# Substitutions in a minibinder against a DUF5659 domain-containing protein

The target is a DUF5659 domain-containing protein from Eubacteriales, or possibly one domain of it. Its binding site is a mostly helical surface of aromatic and aliphatic side chains interspersed with lysines.

Target sequence: MGNSKYFYCYSYKLMCFLKSYGFRYVFKGKNSNSKSTYYAFKKSVDLDNVIILWNTIKYKLKEHKE

Starting minibinder, 83 residues: NNLSPGEKRAAAKELRKQVFNLIIATLAVLIDTDDPKILLKEAKKHAKKIWKVVKKLVKKTGSYSIADYTPKIISLTIMLHNQ

A model of the two together, with the target as the first chain:
């Protein structure tokens, strides 16, 4: 029994954001049940921090009407 | 901090890719879609103009880090999309 070493990203927008910060997925595929495409990134503290940044930016983008 | 001309070209090429991906991510939020075909089409409309601005900033600052330009790239993407 062990934890997955991969973060499975199902969001094209998040995948593109991660790529803009220099992360590369190791492999991609489709979930056999949902048929959704996923992009597997190696877990790291730096990846987690960029995901947190993305959620902050995404929230600000939804508020931006100025 | 002296990059050779070849190293500068490689860094700029990588930064251009990073800029394009950030445009796509921003548009995906604005249009609220994950359809790559729609997003690629919309991103291509603005990519050249935004890259021209980023190139000028790179010359001014000397930085090839996407983090230095992220707020500006997002702002430009919003502005051009809303035209």
């Amino acid at each position: 029994m062990g934890n997955s070493k991969y973060f499975y990203c199902y969001s094209y927008k998040l995948m593109c954001f991660l790529k803009s910060y220099g992360f590369r997925y190791v492999f991609k595929g489709k979930n056999s049940n949902s048929k959704s495409t996923y992009y597997a990134f190696k877990k790291s503290v730096d990846l987690d921090n960029v995901i947190i940044l993305w959620n902050t930016i995404k929230y600000k983008l939804k508020e931006h009407k100025e | 901090n002296n990059l050779s001309p070849g190293e500068k070209r490689a860094a700029a090429k990588e930064l251009r890719k990073q800029v394009f991906n950030l445009i796509i991510a921003t548009l995906a939020v604005l249009i609220d879609t994950d359809d790559p075909k729609i997003l690629l089409k919309e991103a291509k409309k603005h990519a050249k103009k935004i890259w021209k601005v980023v190139k000028k900033l790179v010359k001014k600052t000397g930085s090839y880090s996407i983090a230095d330009y992220t707020p500006k790239i997002i702002s430009l993407t919003i502005m051009l999309h809303n035209q």

At the start, binder helix 1 lies across target Cys16, Phe17, Ser20, Trp54 and Leu61. The following loop and helix 2 meet target Tyr12, while helix 3 reaches target Tyr21 and Ile57. All structures and binding outcomes here come from computational prediction, and none has been measured. Each design makes one substitution in the current lead, the best binder so far, and is compared with it.

1. D35E, in the loop after helix 1, is predicted to bind far better and becomes the current lead. Neither side chain touches the target consistently, but binder Asp34 gains hydrogen bonds to the backbone of target Tyr12 and Lys13, and binder Ile66 meets target Ser20. The longer side chain may act indirectly, by settling the loop.

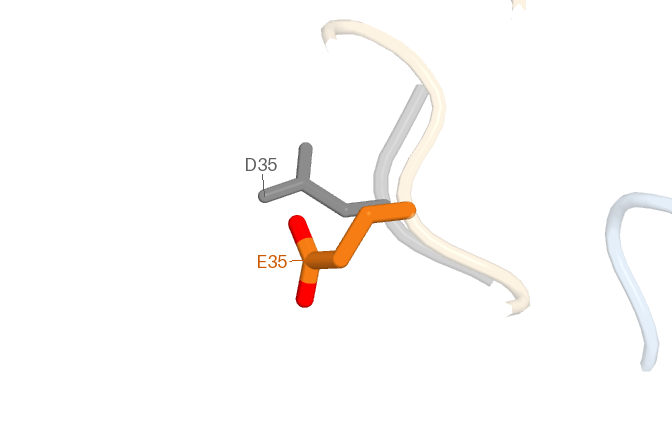
D35E, with no target residue near enough to draw; close-ups show old side chains in gray, new ones in orange and target residues in blue. Here and below, any dashes link polar atoms that lie close in one sampled model; the discussion ignores those that don't recur across predictions.

2. L39V, in helix 2, ranks lower and is set aside. Leucine rests against target Tyr12, which the shorter valine apparently cannot reach. Binder Asp34 also loses both hydrogen bonds to the target backbone, suggesting that this packing helps position the loop.

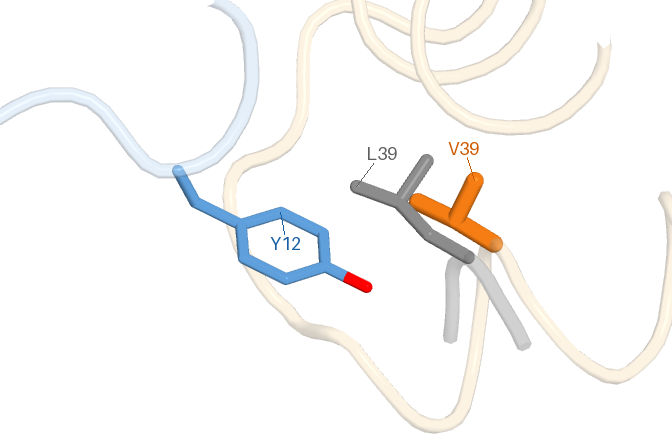
L39V beside target Tyr12.

3. Q18T, in helix 1, is expected to be a much weaker binder and is dropped. Both residues touch target Ser20, but only glutamine hydrogen-bonds to its backbone. This design alone cannot separate the loss of that bond from the effect of threonine's branched shape.

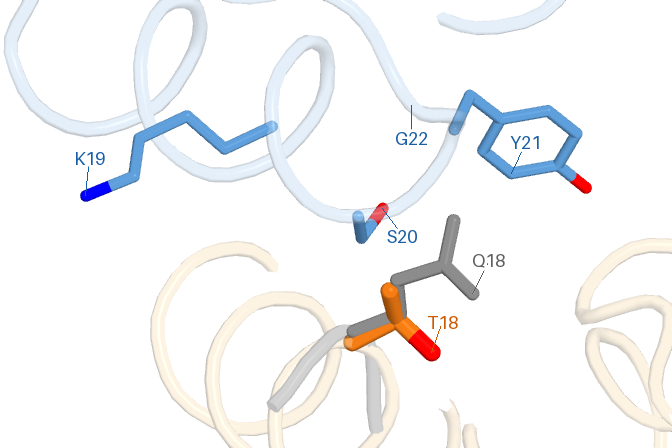
Q18T with target Lys19, Ser20, Tyr21 and Gly22.

4. L30N, in helix 1, ranks about the same and is not retained. This position hydrogen-bonds to target Lys65 through its backbone, which either residue can supply. Binder Ile66 and Ile78 lose their respective contacts with target Ser20 and Leu61, at no evident net cost.

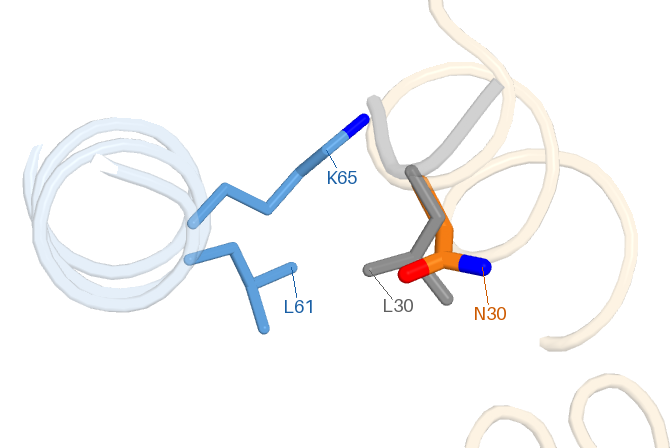
L30N with target Leu61 and Lys65.

5. With V29A, in helix 1, the design is far less likely to bind, by the model, so valine stays. Valine nestles among target Trp54, Lys58, Leu61 and Lys62, whereas alanine reaches only Leu61. It probably underfills this hollow, and a new salt bridge from binder Asp32 to target Lys13 does not compensate.

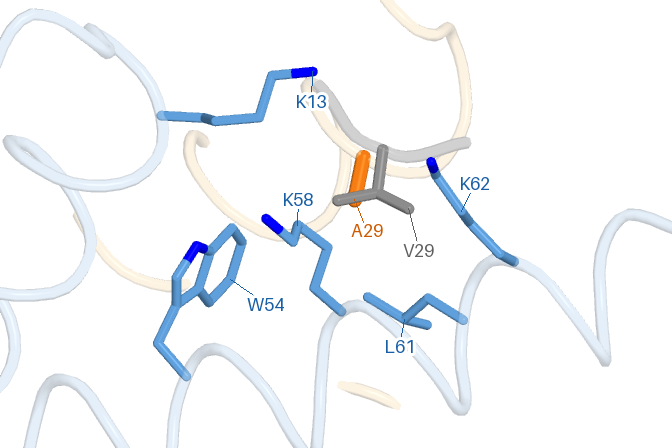
V29A amid target Lys13, Trp54, Lys58, Leu61 and Lys62.

6. I24L, in helix 1, gives a poorer predicted binder and is discarded. Both isomers touch target Cys16, but that cysteine now contacts binder Ala25 in place of Asn21. Moving the side chain's branch point may shift how the helix sits.

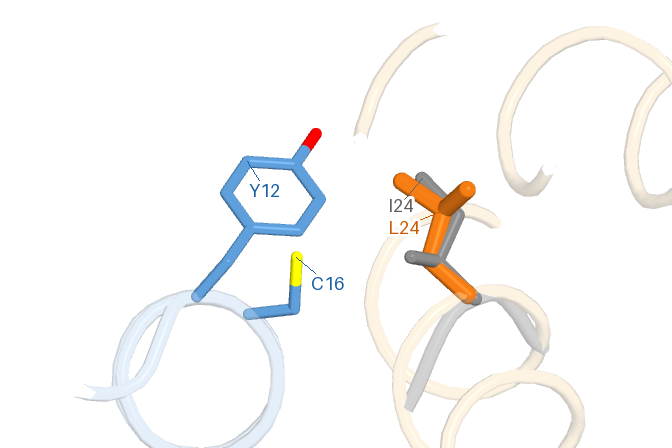
I24L with target Tyr12 and Cys16.

7. D32N, in the loop, is predicted to bind far worse and is not kept. Aspartate only grazes target Lys65; asparagine lies against target Lys13, and binder Ile66 parts from target Ser20. Since the two side chains are similar in size, losing a negative charge near several lysines is a plausible cause.

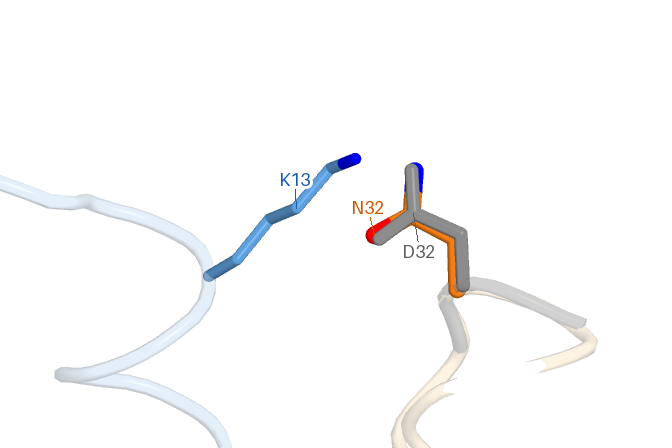
D32N with target Lys13, the old binder superimposed on the new pose.

8. V29W ranks far lower, leaving the current lead unchanged. Tryptophan keeps valine's contacts with target Lys58, Leu61 and Lys62 but loses Trp54. Binder Gln18 and Asp34 also lose their hydrogen bonds to the target backbone, as though the bulky ring displaces the binder.

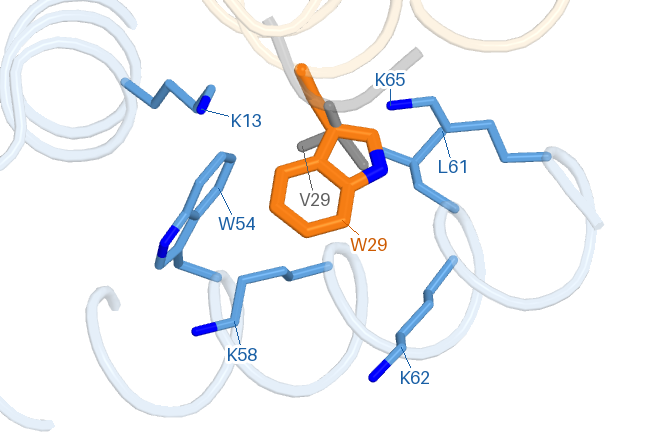
V29W amid target Lys13, Trp54, Lys58, Leu61, Lys62 and Lys65.

9. V29K is expected to be a much weaker binder and is rejected. No reliable arrangement of the complex emerges, so its contacts cannot be read. A positive charge would presumably be unwelcome in valine's nonpolar hollow, which target lysines already flank.

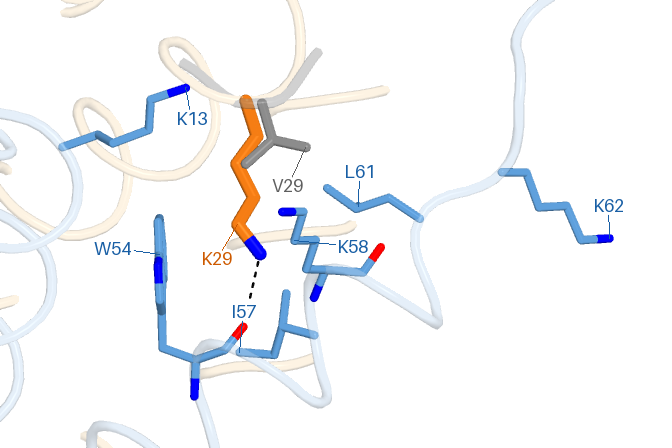
V29K with target Lys13, Trp54, Ile57, Lys58, Leu61 and Lys62.

10. A28G, in helix 1, is predicted to bind better and joins D35E in the current lead. Alanine presses against target Lys13, whereas glycine just brushes it. Glycine usually costs helix stability, so the gain may reflect relief of crowding where the two proteins approach closely.

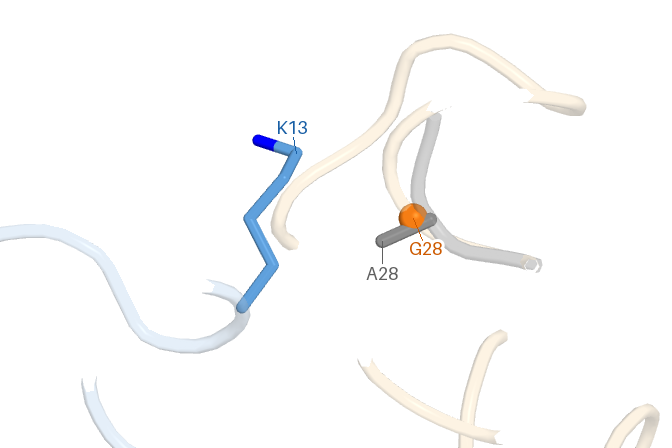
A28G beside target Lys13.

11. P36A, in helix 2, leaves predicted binding essentially unchanged, and proline stays. Both residues lie against target Tyr12, suggesting that a small nonpolar surface suffices without proline's rigid ring.

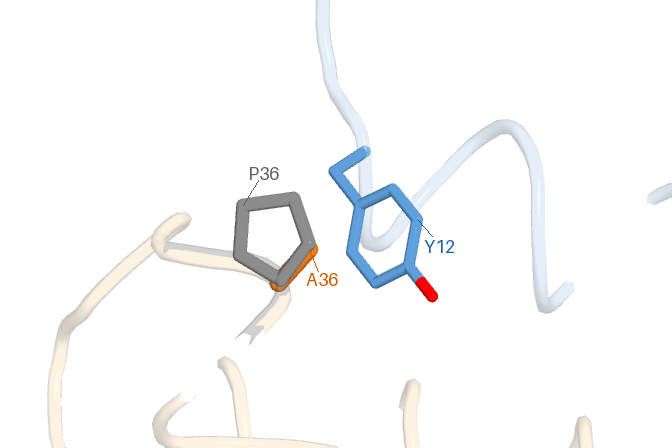
P36A beside target Tyr12.

12. L39E is less likely to bind, by the model, and is dropped. Leucine's packing against target Tyr12 gives way to glancing contacts with Tyr12 and Lys13. Binder Gly28 gains a backbone hydrogen bond to target Lys13, but binder Asp34 loses its bond to Tyr12. As with valine, poorer cover of the aromatic ring seems to unsettle the loop.

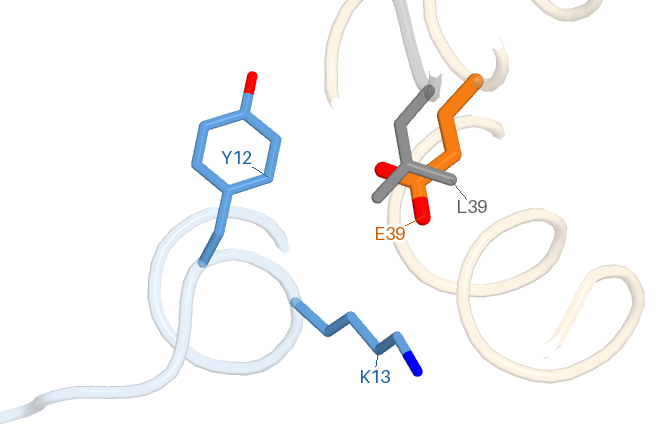
L39E with target Tyr12 and Lys13.

13. N21S, in helix 1, ranks about level with the current lead and is not adopted. Serine preserves asparagine's contacts with target Cys16, Lys19 and Ser20, so either small polar residue appears to fit.

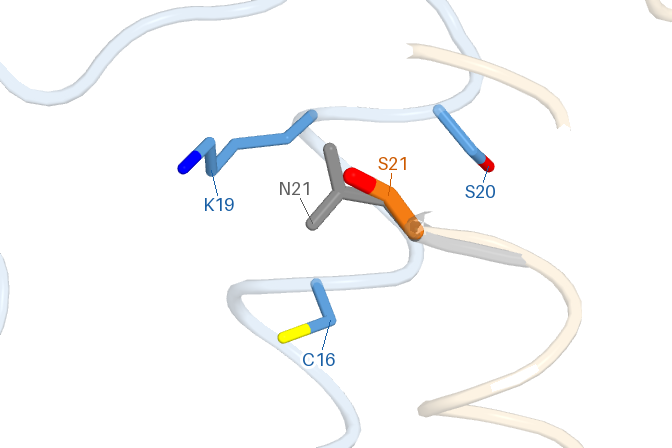
N21S with target Cys16, Lys19 and Ser20.

14. Q18G is predicted to bind about as well, and glutamine remains. Glycine loses the hydrogen bond to target Ser20 and scarcely reaches that residue, while binder Ala67 gains contact with target Tyr21. The bond thus looks dispensable, and its loss alone is unlikely to explain the threonine result.

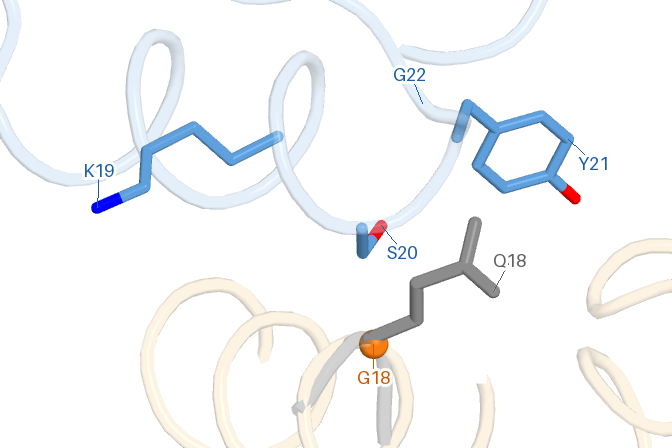
Q18G with target Lys19, Ser20, Tyr21 and Gly22.

15. G28L is a far poorer predicted binder and is discarded. The model cannot place it on the target with confidence. Given that glycine skims target Lys13 and outranks even alanine, leucine probably has too little room.

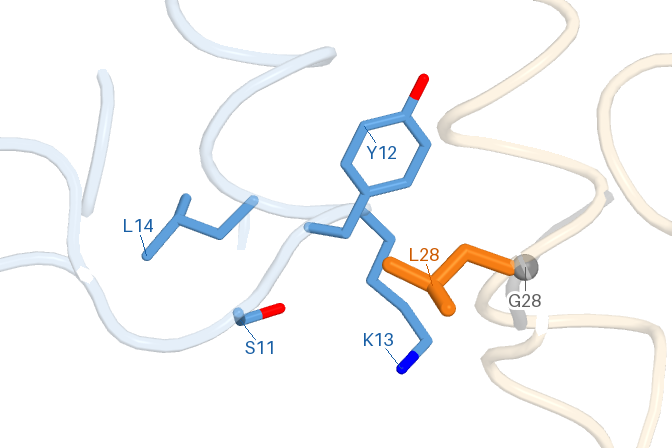
G28L superimposed on the earlier design's pose, with target Ser11, Tyr12, Lys13 and Leu14.

16. H46Y, in helix 2, is about equally likely to bind, by the model, and is not carried forward. Neither ring makes lasting contact with the target, consistent with a position outside the interface.

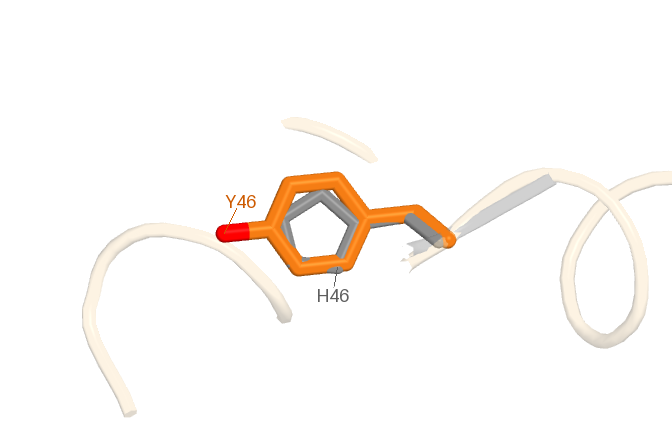
H46Y, with no target residue near enough to draw.

17. I24F is predicted to bind worse, so isoleucine stays. Both residues touch target Tyr12 and Cys16, and the contacts do not explain the difference. Together with the leucine result, it suggests that shape matters here beyond hydrophobicity.

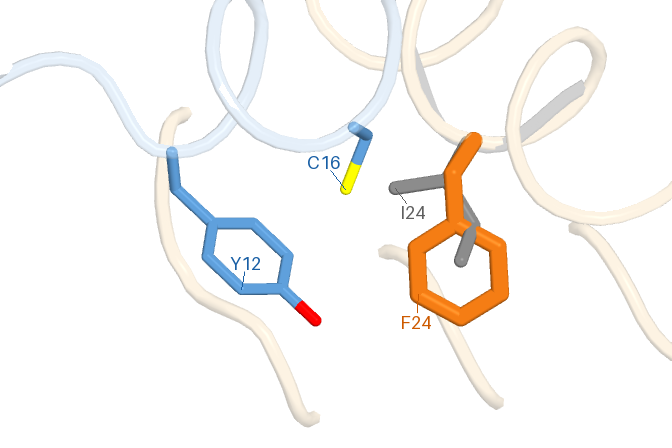
I24F with target Tyr12 and Cys16.

18. Q18Y ranks about the same and is not retained. Tyrosine gives up the hydrogen bond but still touches target Ser20 and extends to Gly22. Since both glycine and a large ring are tolerated, threonine's difficulty may lie in its branching next to the backbone.

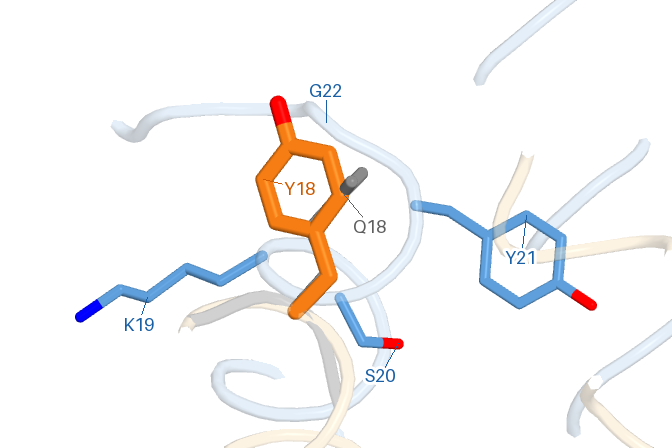
Q18Y with target Lys19, Ser20, Tyr21 and Gly22.

The best design overall is design 10, which carries D35E and A28G. It is predicted to bind far better than the starting minibinder, and its interface is modelled with confidence.

Final sequence: NNLSPGEKRAAAKELRKQVFNLIIATLGVLIDTDEPKILLKEAKKHAKKIWKVVKKLVKKTGSYSIADYTPKIISLTIMLHNQ

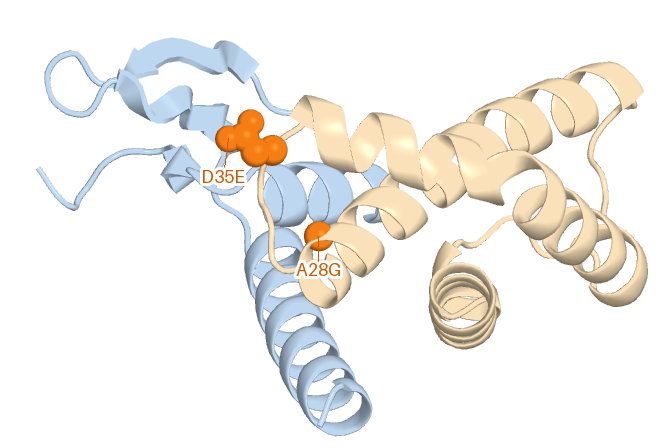
The final complex, with the target in pale blue, the binder in pale orange and the substitutions D35E and A28G marked by orange spheres.

Against this target, the predictions favor a closely fitted helix 1. Binder position 29 needs a compact nonpolar side chain against target Trp54, Lys58 and Leu61, with valine far ahead of the smaller, bulkier and positively charged alternatives tried. Glycine is preferred at position 28, beside target Lys13, and isoleucine at position 24, against target Tyr12 and Cys16.

They also favor an acidic loop on the binder: Asp32 near the target's lysines, Glu35 in an apparently indirect role, and Asp34, itself never varied, bonding to the backbone of target Tyr12 and Lys13 and forming a salt bridge with Lys13. Binder position 39 does best with a nonpolar side chain long enough to reach target Tyr12, as leucine is. Binder Leu22, Ala25, Ile66, Ile74 and Ile78 supply further nonpolar packing, and Thr70 hydrogen-bonds to target Tyr21, though alternatives there are untested.

Binder positions 21, 30, 36 and 46 tolerate the substitutions tried, and position 18 accepts glutamine, glycine or tyrosine. The predictions argue most strongly against threonine at 18, bulk at 28, a poorly fitted or positively charged residue at 29, and neutral asparagine in place of the acid at 32.